# Side-chain swaps in an antibody Fv against a YolD-like protein

Target, a YolD-like protein from Bacillales: MTSRIENPFSIRFVLPEQRAMYLQMKEDDKLVPMLVIEQDELESFHYIIRDSACEDYAITVKWWKAVKGERGTICSMWGTVKWIDQNGRRIKLINDADSQWISIDSITCVIS

Starting Fv: VH: EVKLQESGPGLVAPSQSLSITCTVSGFSLTSYIMNWVRQPPGKGLEWLGMILLGGETFYNSALKSRLSISKDNSKSQVFLKMNSLQTDDTARYYCARAQYDFFTYYIDYWGQGTSVTVSS VL: DIELTQSPASLAVSLGQRATISCRASKSLSLSDLNLLFWYQQKPGQPPKLLIYLASNRDSGVPDRFWGSGSGTDFTLNIHPVEEEDAATYYCQHDMSRQKTFGAGTKLEIK

The site comprised a helical stretch of the target, from Gln39 to Glu55, and a neighbouring segment around Ile84. The Fv approached it through loops of its heavy chain (HC) and light chain (LC), each numbered sequentially; residues without either label belong to the target. All structures and binding changes were computed, and none was measured experimentally. Each mutant was compared with the template, the best design up to that point.

## The HC CDR3 loop

The first mutant had leucine in place of HC Tyr100 and glutamate in place of LC Arg98. It ranked far worse. The tyrosine had rested against Glu43 and His46, and the arginine against Tyr47. The mutant could not be placed reliably, though a new negative charge facing this acidic helix may have contributed.

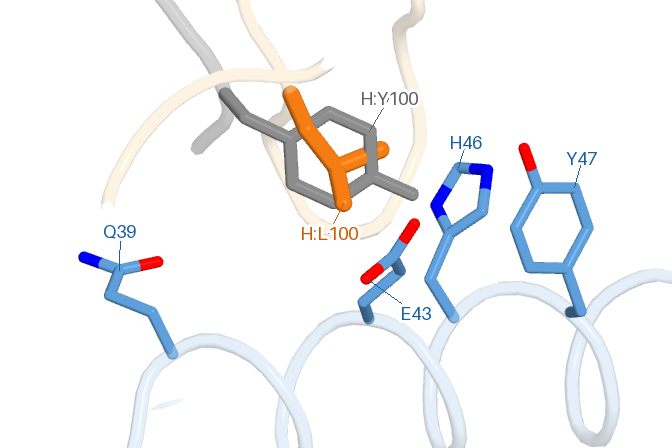
Leucine in place of HC Tyr100 near Glu43, His46 and Tyr47, with the old side chain gray, the new one orange and target residues blue. In every panel, a dashed line is a polar contact in that particular model; the description keeps to bonds found in a majority of the models.

Histidine in place of HC Tyr100 left the ranking essentially unchanged. It gave up the Glu43 contact but hydrogen-bonded to His46, suggesting that either polar ring could serve here. The template was retained.

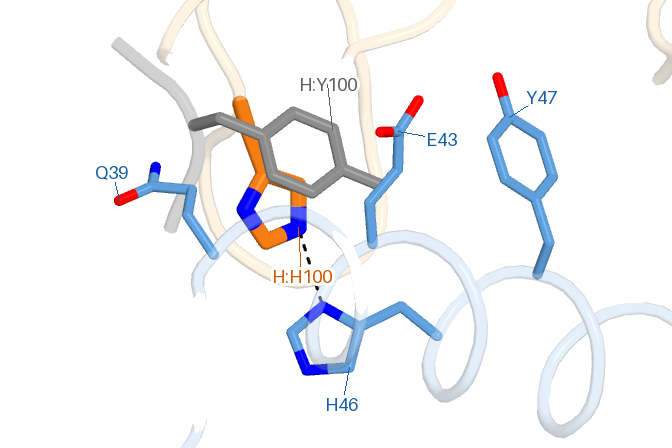
Histidine in place of HC Tyr100, beside Glu43, His46 and Tyr47.

With tyrosine in place of HC Phe102 and lysine in place of LC Arg98, the predicted effect was neutral, and neither swap was kept. The tyrosine hydrogen-bonded to Arg89 but lost phenylalanine's contacts with Ile84, Asp85, Gln86 and Ile104. The lysine stayed against Tyr47 and formed a salt bridge with Asp51. These gains and losses may have cancelled.

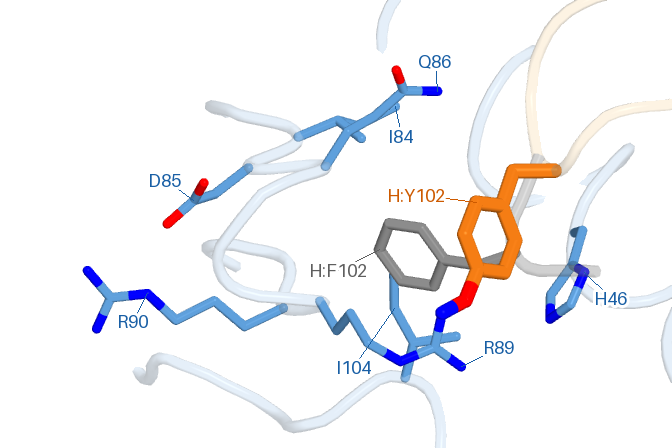
Tyrosine in place of HC Phe102, with Ile84, Gln86, Arg89 and Ile104.

The next mutant combined glycine in place of HC Phe102, leucine in place of HC Phe103 and asparagine in place of LC Ser32. It was predicted to bind much more weakly, and its position was uncertain. All the replaced residues had touched Ile84, and both phenylalanines had reached Ile104. Lost hydrophobic bulk was a plausible cause, but the swaps could not be separated.

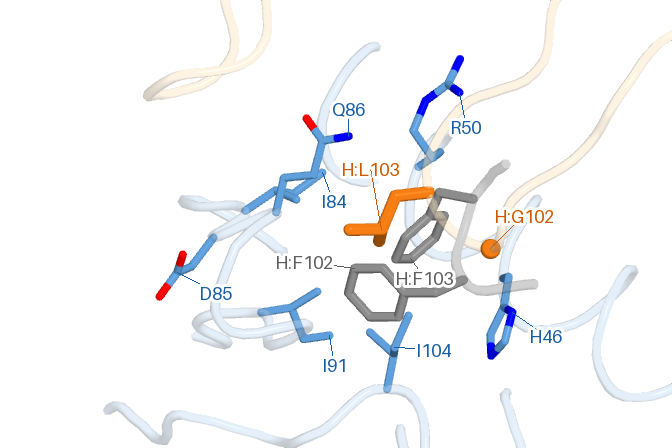
Glycine in place of HC Phe102 and leucine in place of HC Phe103, near Ile84, Ile91 and Ile104.

Histidine in place of HC Phe103, on its own, came out far behind in the prediction, with no dependable binding geometry. The phenylalanine had sat among Ile49, Ile84, Ile91 and Ile104, flanked by His46 and Arg50. A polar ring was probably a poor match for this largely hydrophobic pocket.

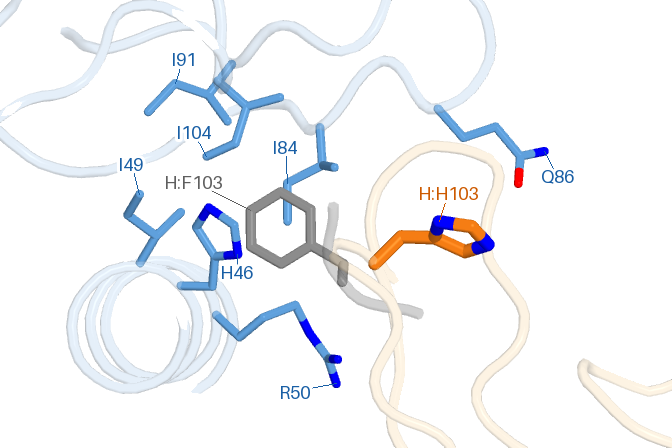
Histidine in place of HC Phe103, among Ile49, Ile84, Ile91 and Ile104.

## The LC CDR1 loop and the target helix

Valine in place of LC Leu31, together with serine in place of LC Arg98, ranked worse. Leucine had lain against Arg50, Ala53 and Ile84, and arginine against Tyr47. Both replacements were shorter and may have fallen short of these partners, although the model gave no firm placement.

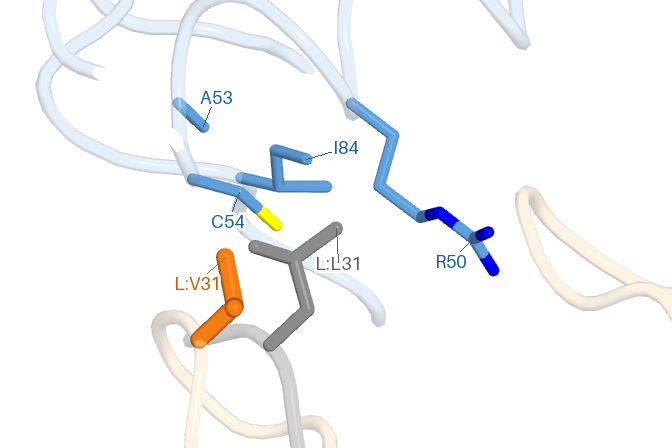
Valine in place of LC Leu31, facing Arg50, Ala53, Cys54 and Ile84.

Another mutant carried valine in place of LC Leu31, histidine in place of LC Leu34 and glutamate in place of LC Leu36. The predicted effect was negative, and the docking was again unresolved. LC Leu34 had contacted Gln86, while LC Leu36 only grazed Arg50. The valine was common to this mutant and the last, but was never tested alone.

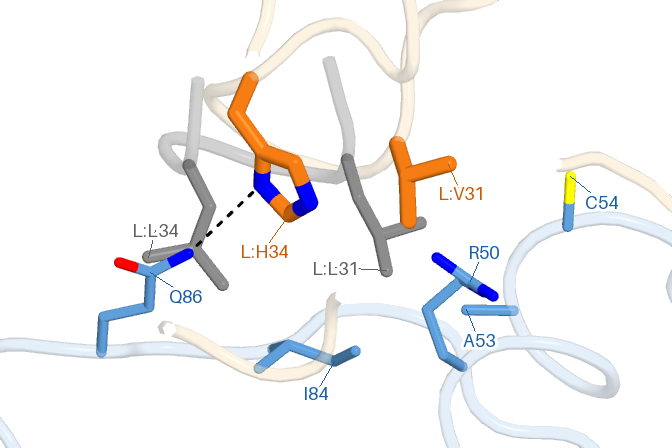
Valine in place of LC Leu31 and histidine in place of LC Leu34, near Arg50, Ile84 and Gln86.

Glutamate in place of LC Ser32 was expected to give a far weaker binder. Serine had fitted against Trp83 and Ile84 and hydrogen-bonded to the Ile84 backbone. No reliable complex emerged, but such close contact with the main chain probably left little room for a long, charged side chain.

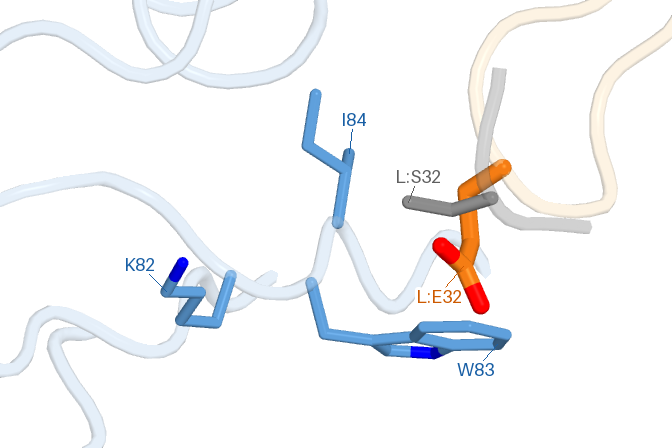
Glutamate in place of LC Ser32, laid onto the template's pose beside Lys82, Trp83 and Ile84.

The following mutant had glutamate in place of HC Ile33, methionine in place of HC Leu53 and phenylalanine in place of LC Leu31. It ranked better and became the template. The glutamate hydrogen-bonded to Tyr47, although it lay near the like-charged Glu43, which isoleucine had touched. Methionine extended the Gln39 contact to Asp40 and Glu43, with a backbone hydrogen bond to the latter. Phenylalanine kept leucine's partners and also reached Cys54. Fuller coverage of the helix may have helped, but no swap could be credited individually.

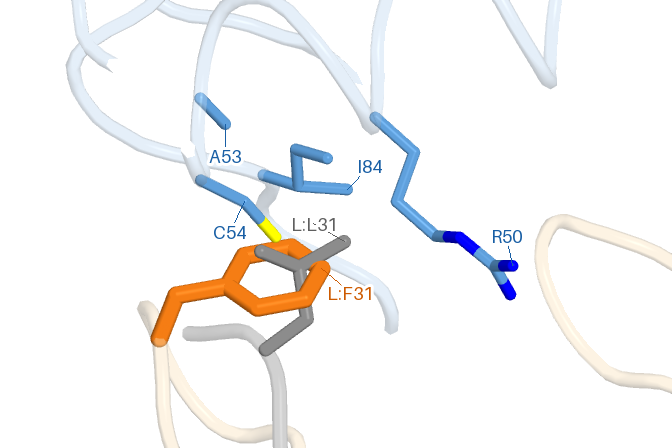
Phenylalanine in place of LC Leu31, against Arg50, Ala53, Cys54 and Ile84.

Asparagine in place of LC Ser32, paired with leucine in place of LC Arg98, ranked far worse. Asparagine kept the hydrogen bond to the Ile84 backbone but no longer nestled against that residue. Leucine still touched Tyr47 and Asp51, but could not form the salt bridge that arginine made with Asp51 in this template. Either loss could have been responsible.

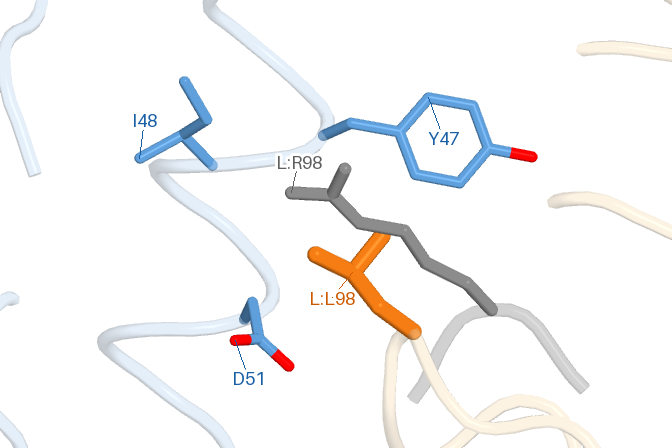
Leucine in place of LC Arg98, beside Tyr47, Ile48 and Asp51.

## Contacts around Gln86, Glu55 and Tyr47

With tyrosine in place of HC Asp101, the Fv was predicted to bind more tightly, and the swap was carried forward. The aspartate had paired with Arg89 in the starting design but had no consistent partner in the current template. Tyrosine hydrogen-bonded to Gln86, probably helped by its longer reach. Nearby, HC Tyr105 replaced HC Tyr100 as the hydrogen-bond partner of His46.

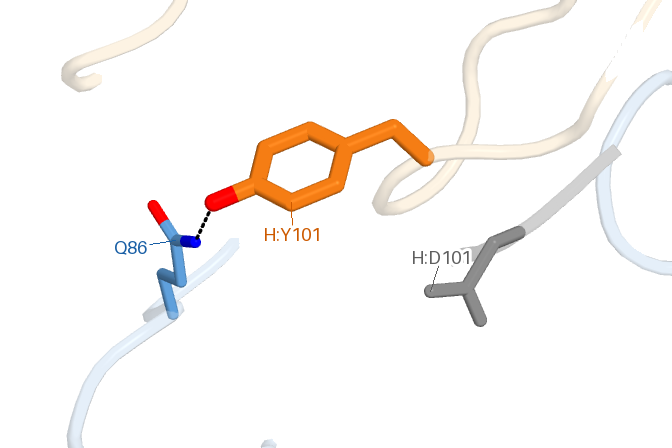
Tyrosine in place of HC Asp101, next to Gln86.

Alanine in place of HC Thr104 and valine in place of LC Ser97 together came out ahead in the prediction, giving a new template. Threonine had lacked a stable contact, and alanine only brushed Arg50. Valine settled against Glu55, where serine had only skimmed the helix. LC Asp33 also gained a hydrogen bond to the Gln86 backbone, while sitting near the like-charged Asp85. These small changes did not clearly explain the gain.

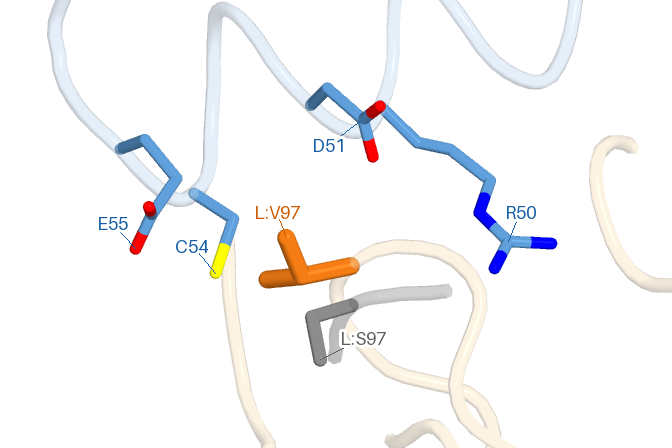
Valine in place of LC Ser97, with Arg50, Asp51, Cys54 and Glu55.

A mutant with valine in place of HC Met53, serine in place of HC Phe102 and histidine in place of HC Tyr105 was predicted to bind far more weakly. Valine no longer reached Gln39. Serine hydrogen-bonded to Gln86 but left Ile84, Asp85 and Ile104, while histidine bonded to Glu43 and Tyr47 and lost His46. The new hydrogen bonds apparently did not compensate for the reduced packing.

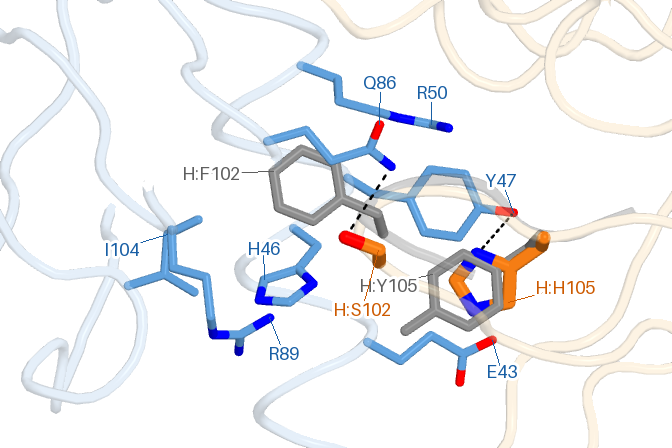
Serine in place of HC Phe102 and histidine in place of HC Tyr105, near Glu43, His46, Tyr47, Gln86 and Ile104.

Isoleucine in place of HC Glu33, restoring the original residue, was combined with arginine in place of LC Met96. This mutant ranked worse. Isoleucine touched Tyr47 without hydrogen-bonding to it, and arginine largely lost methionine's contact with Cys54. Relieving the charge clash with Glu43 was seemingly not enough to offset these losses.

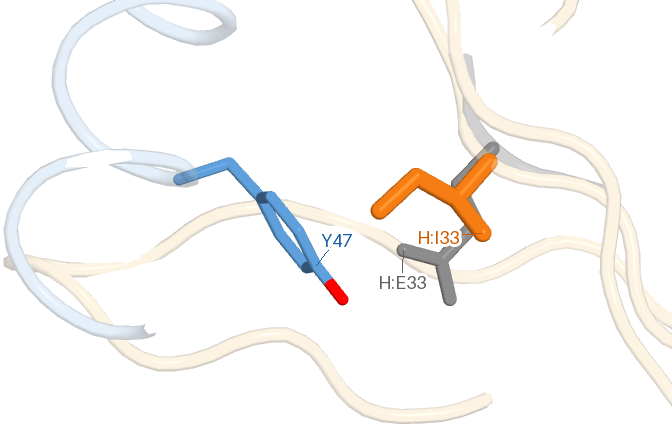
Isoleucine in place of HC Glu33 beside Tyr47, with the template laid onto the mutant's pose.

## What the predictions favored

The best design carried HC Glu33, Met53, Tyr101 and Ala104, and LC Phe31 and Val97. It ranked far better than the starting Fv, and its interface was predicted with confidence.

Final Fv: VH: EVKLQESGPGLVAPSQSLSITCTVSGFSLTSYEMNWVRQPPGKGLEWLGMILMGGETFYNSALKSRLSISKDNSKSQVFLKMNSLQTDDTARYYCARAQYYFFAYYIDYWGQGTSVTVSS VL: DIELTQSPASLAVSLGQRATISCRASKSLSFSDLNLLFWYQQKPGQPPKLLIYLASNRDSGVPDRFWGSGSGTDFTLNIHPVEEEDAATYYCQHDMVRQKTFGAGTKLEIK

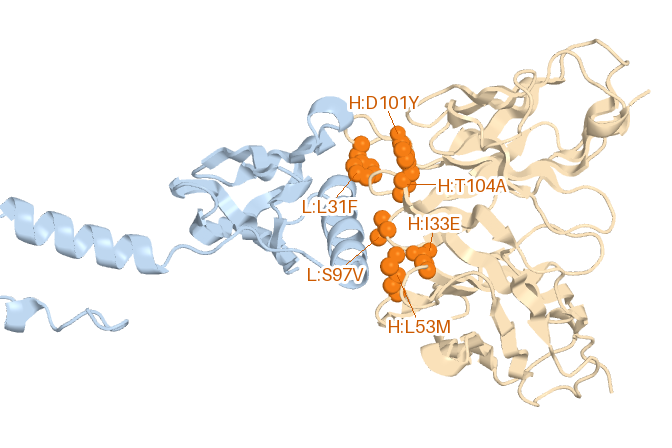
The final complex, with the target pale blue, the Fv pale orange and side chains that differ from the start as orange spheres.

The predictions favored a hydrophobic aromatic core on Ile49, Ile84 and Ile104, with phenylalanine at HC 103 and phenylalanine or tyrosine at HC 102. Beside it, they favored a small serine at LC 32 bonding to the Ile84 backbone, and tyrosine at HC 101 reaching Gln86. HC 100 accepted tyrosine or histidine against His46.

Along the helix, the best combination used large nonpolar side chains at HC 53, LC 31 and LC 96, and hydrogen bonds to Tyr47 and His46 from HC Glu33 and HC Tyr105. LC Asp95 paired with Arg50, and a positive side chain at LC 98 with Asp51. Most of these preferences came from grouped swaps or retained contacts and remained tentative.

The clearest swaps to avoid were a polar ring at HC 103 and glutamate at LC 32. Mutants that shrank HC 102, shortened LC 31 or removed the positive charge at LC 98 also fell behind in the predictions, always alongside other swaps.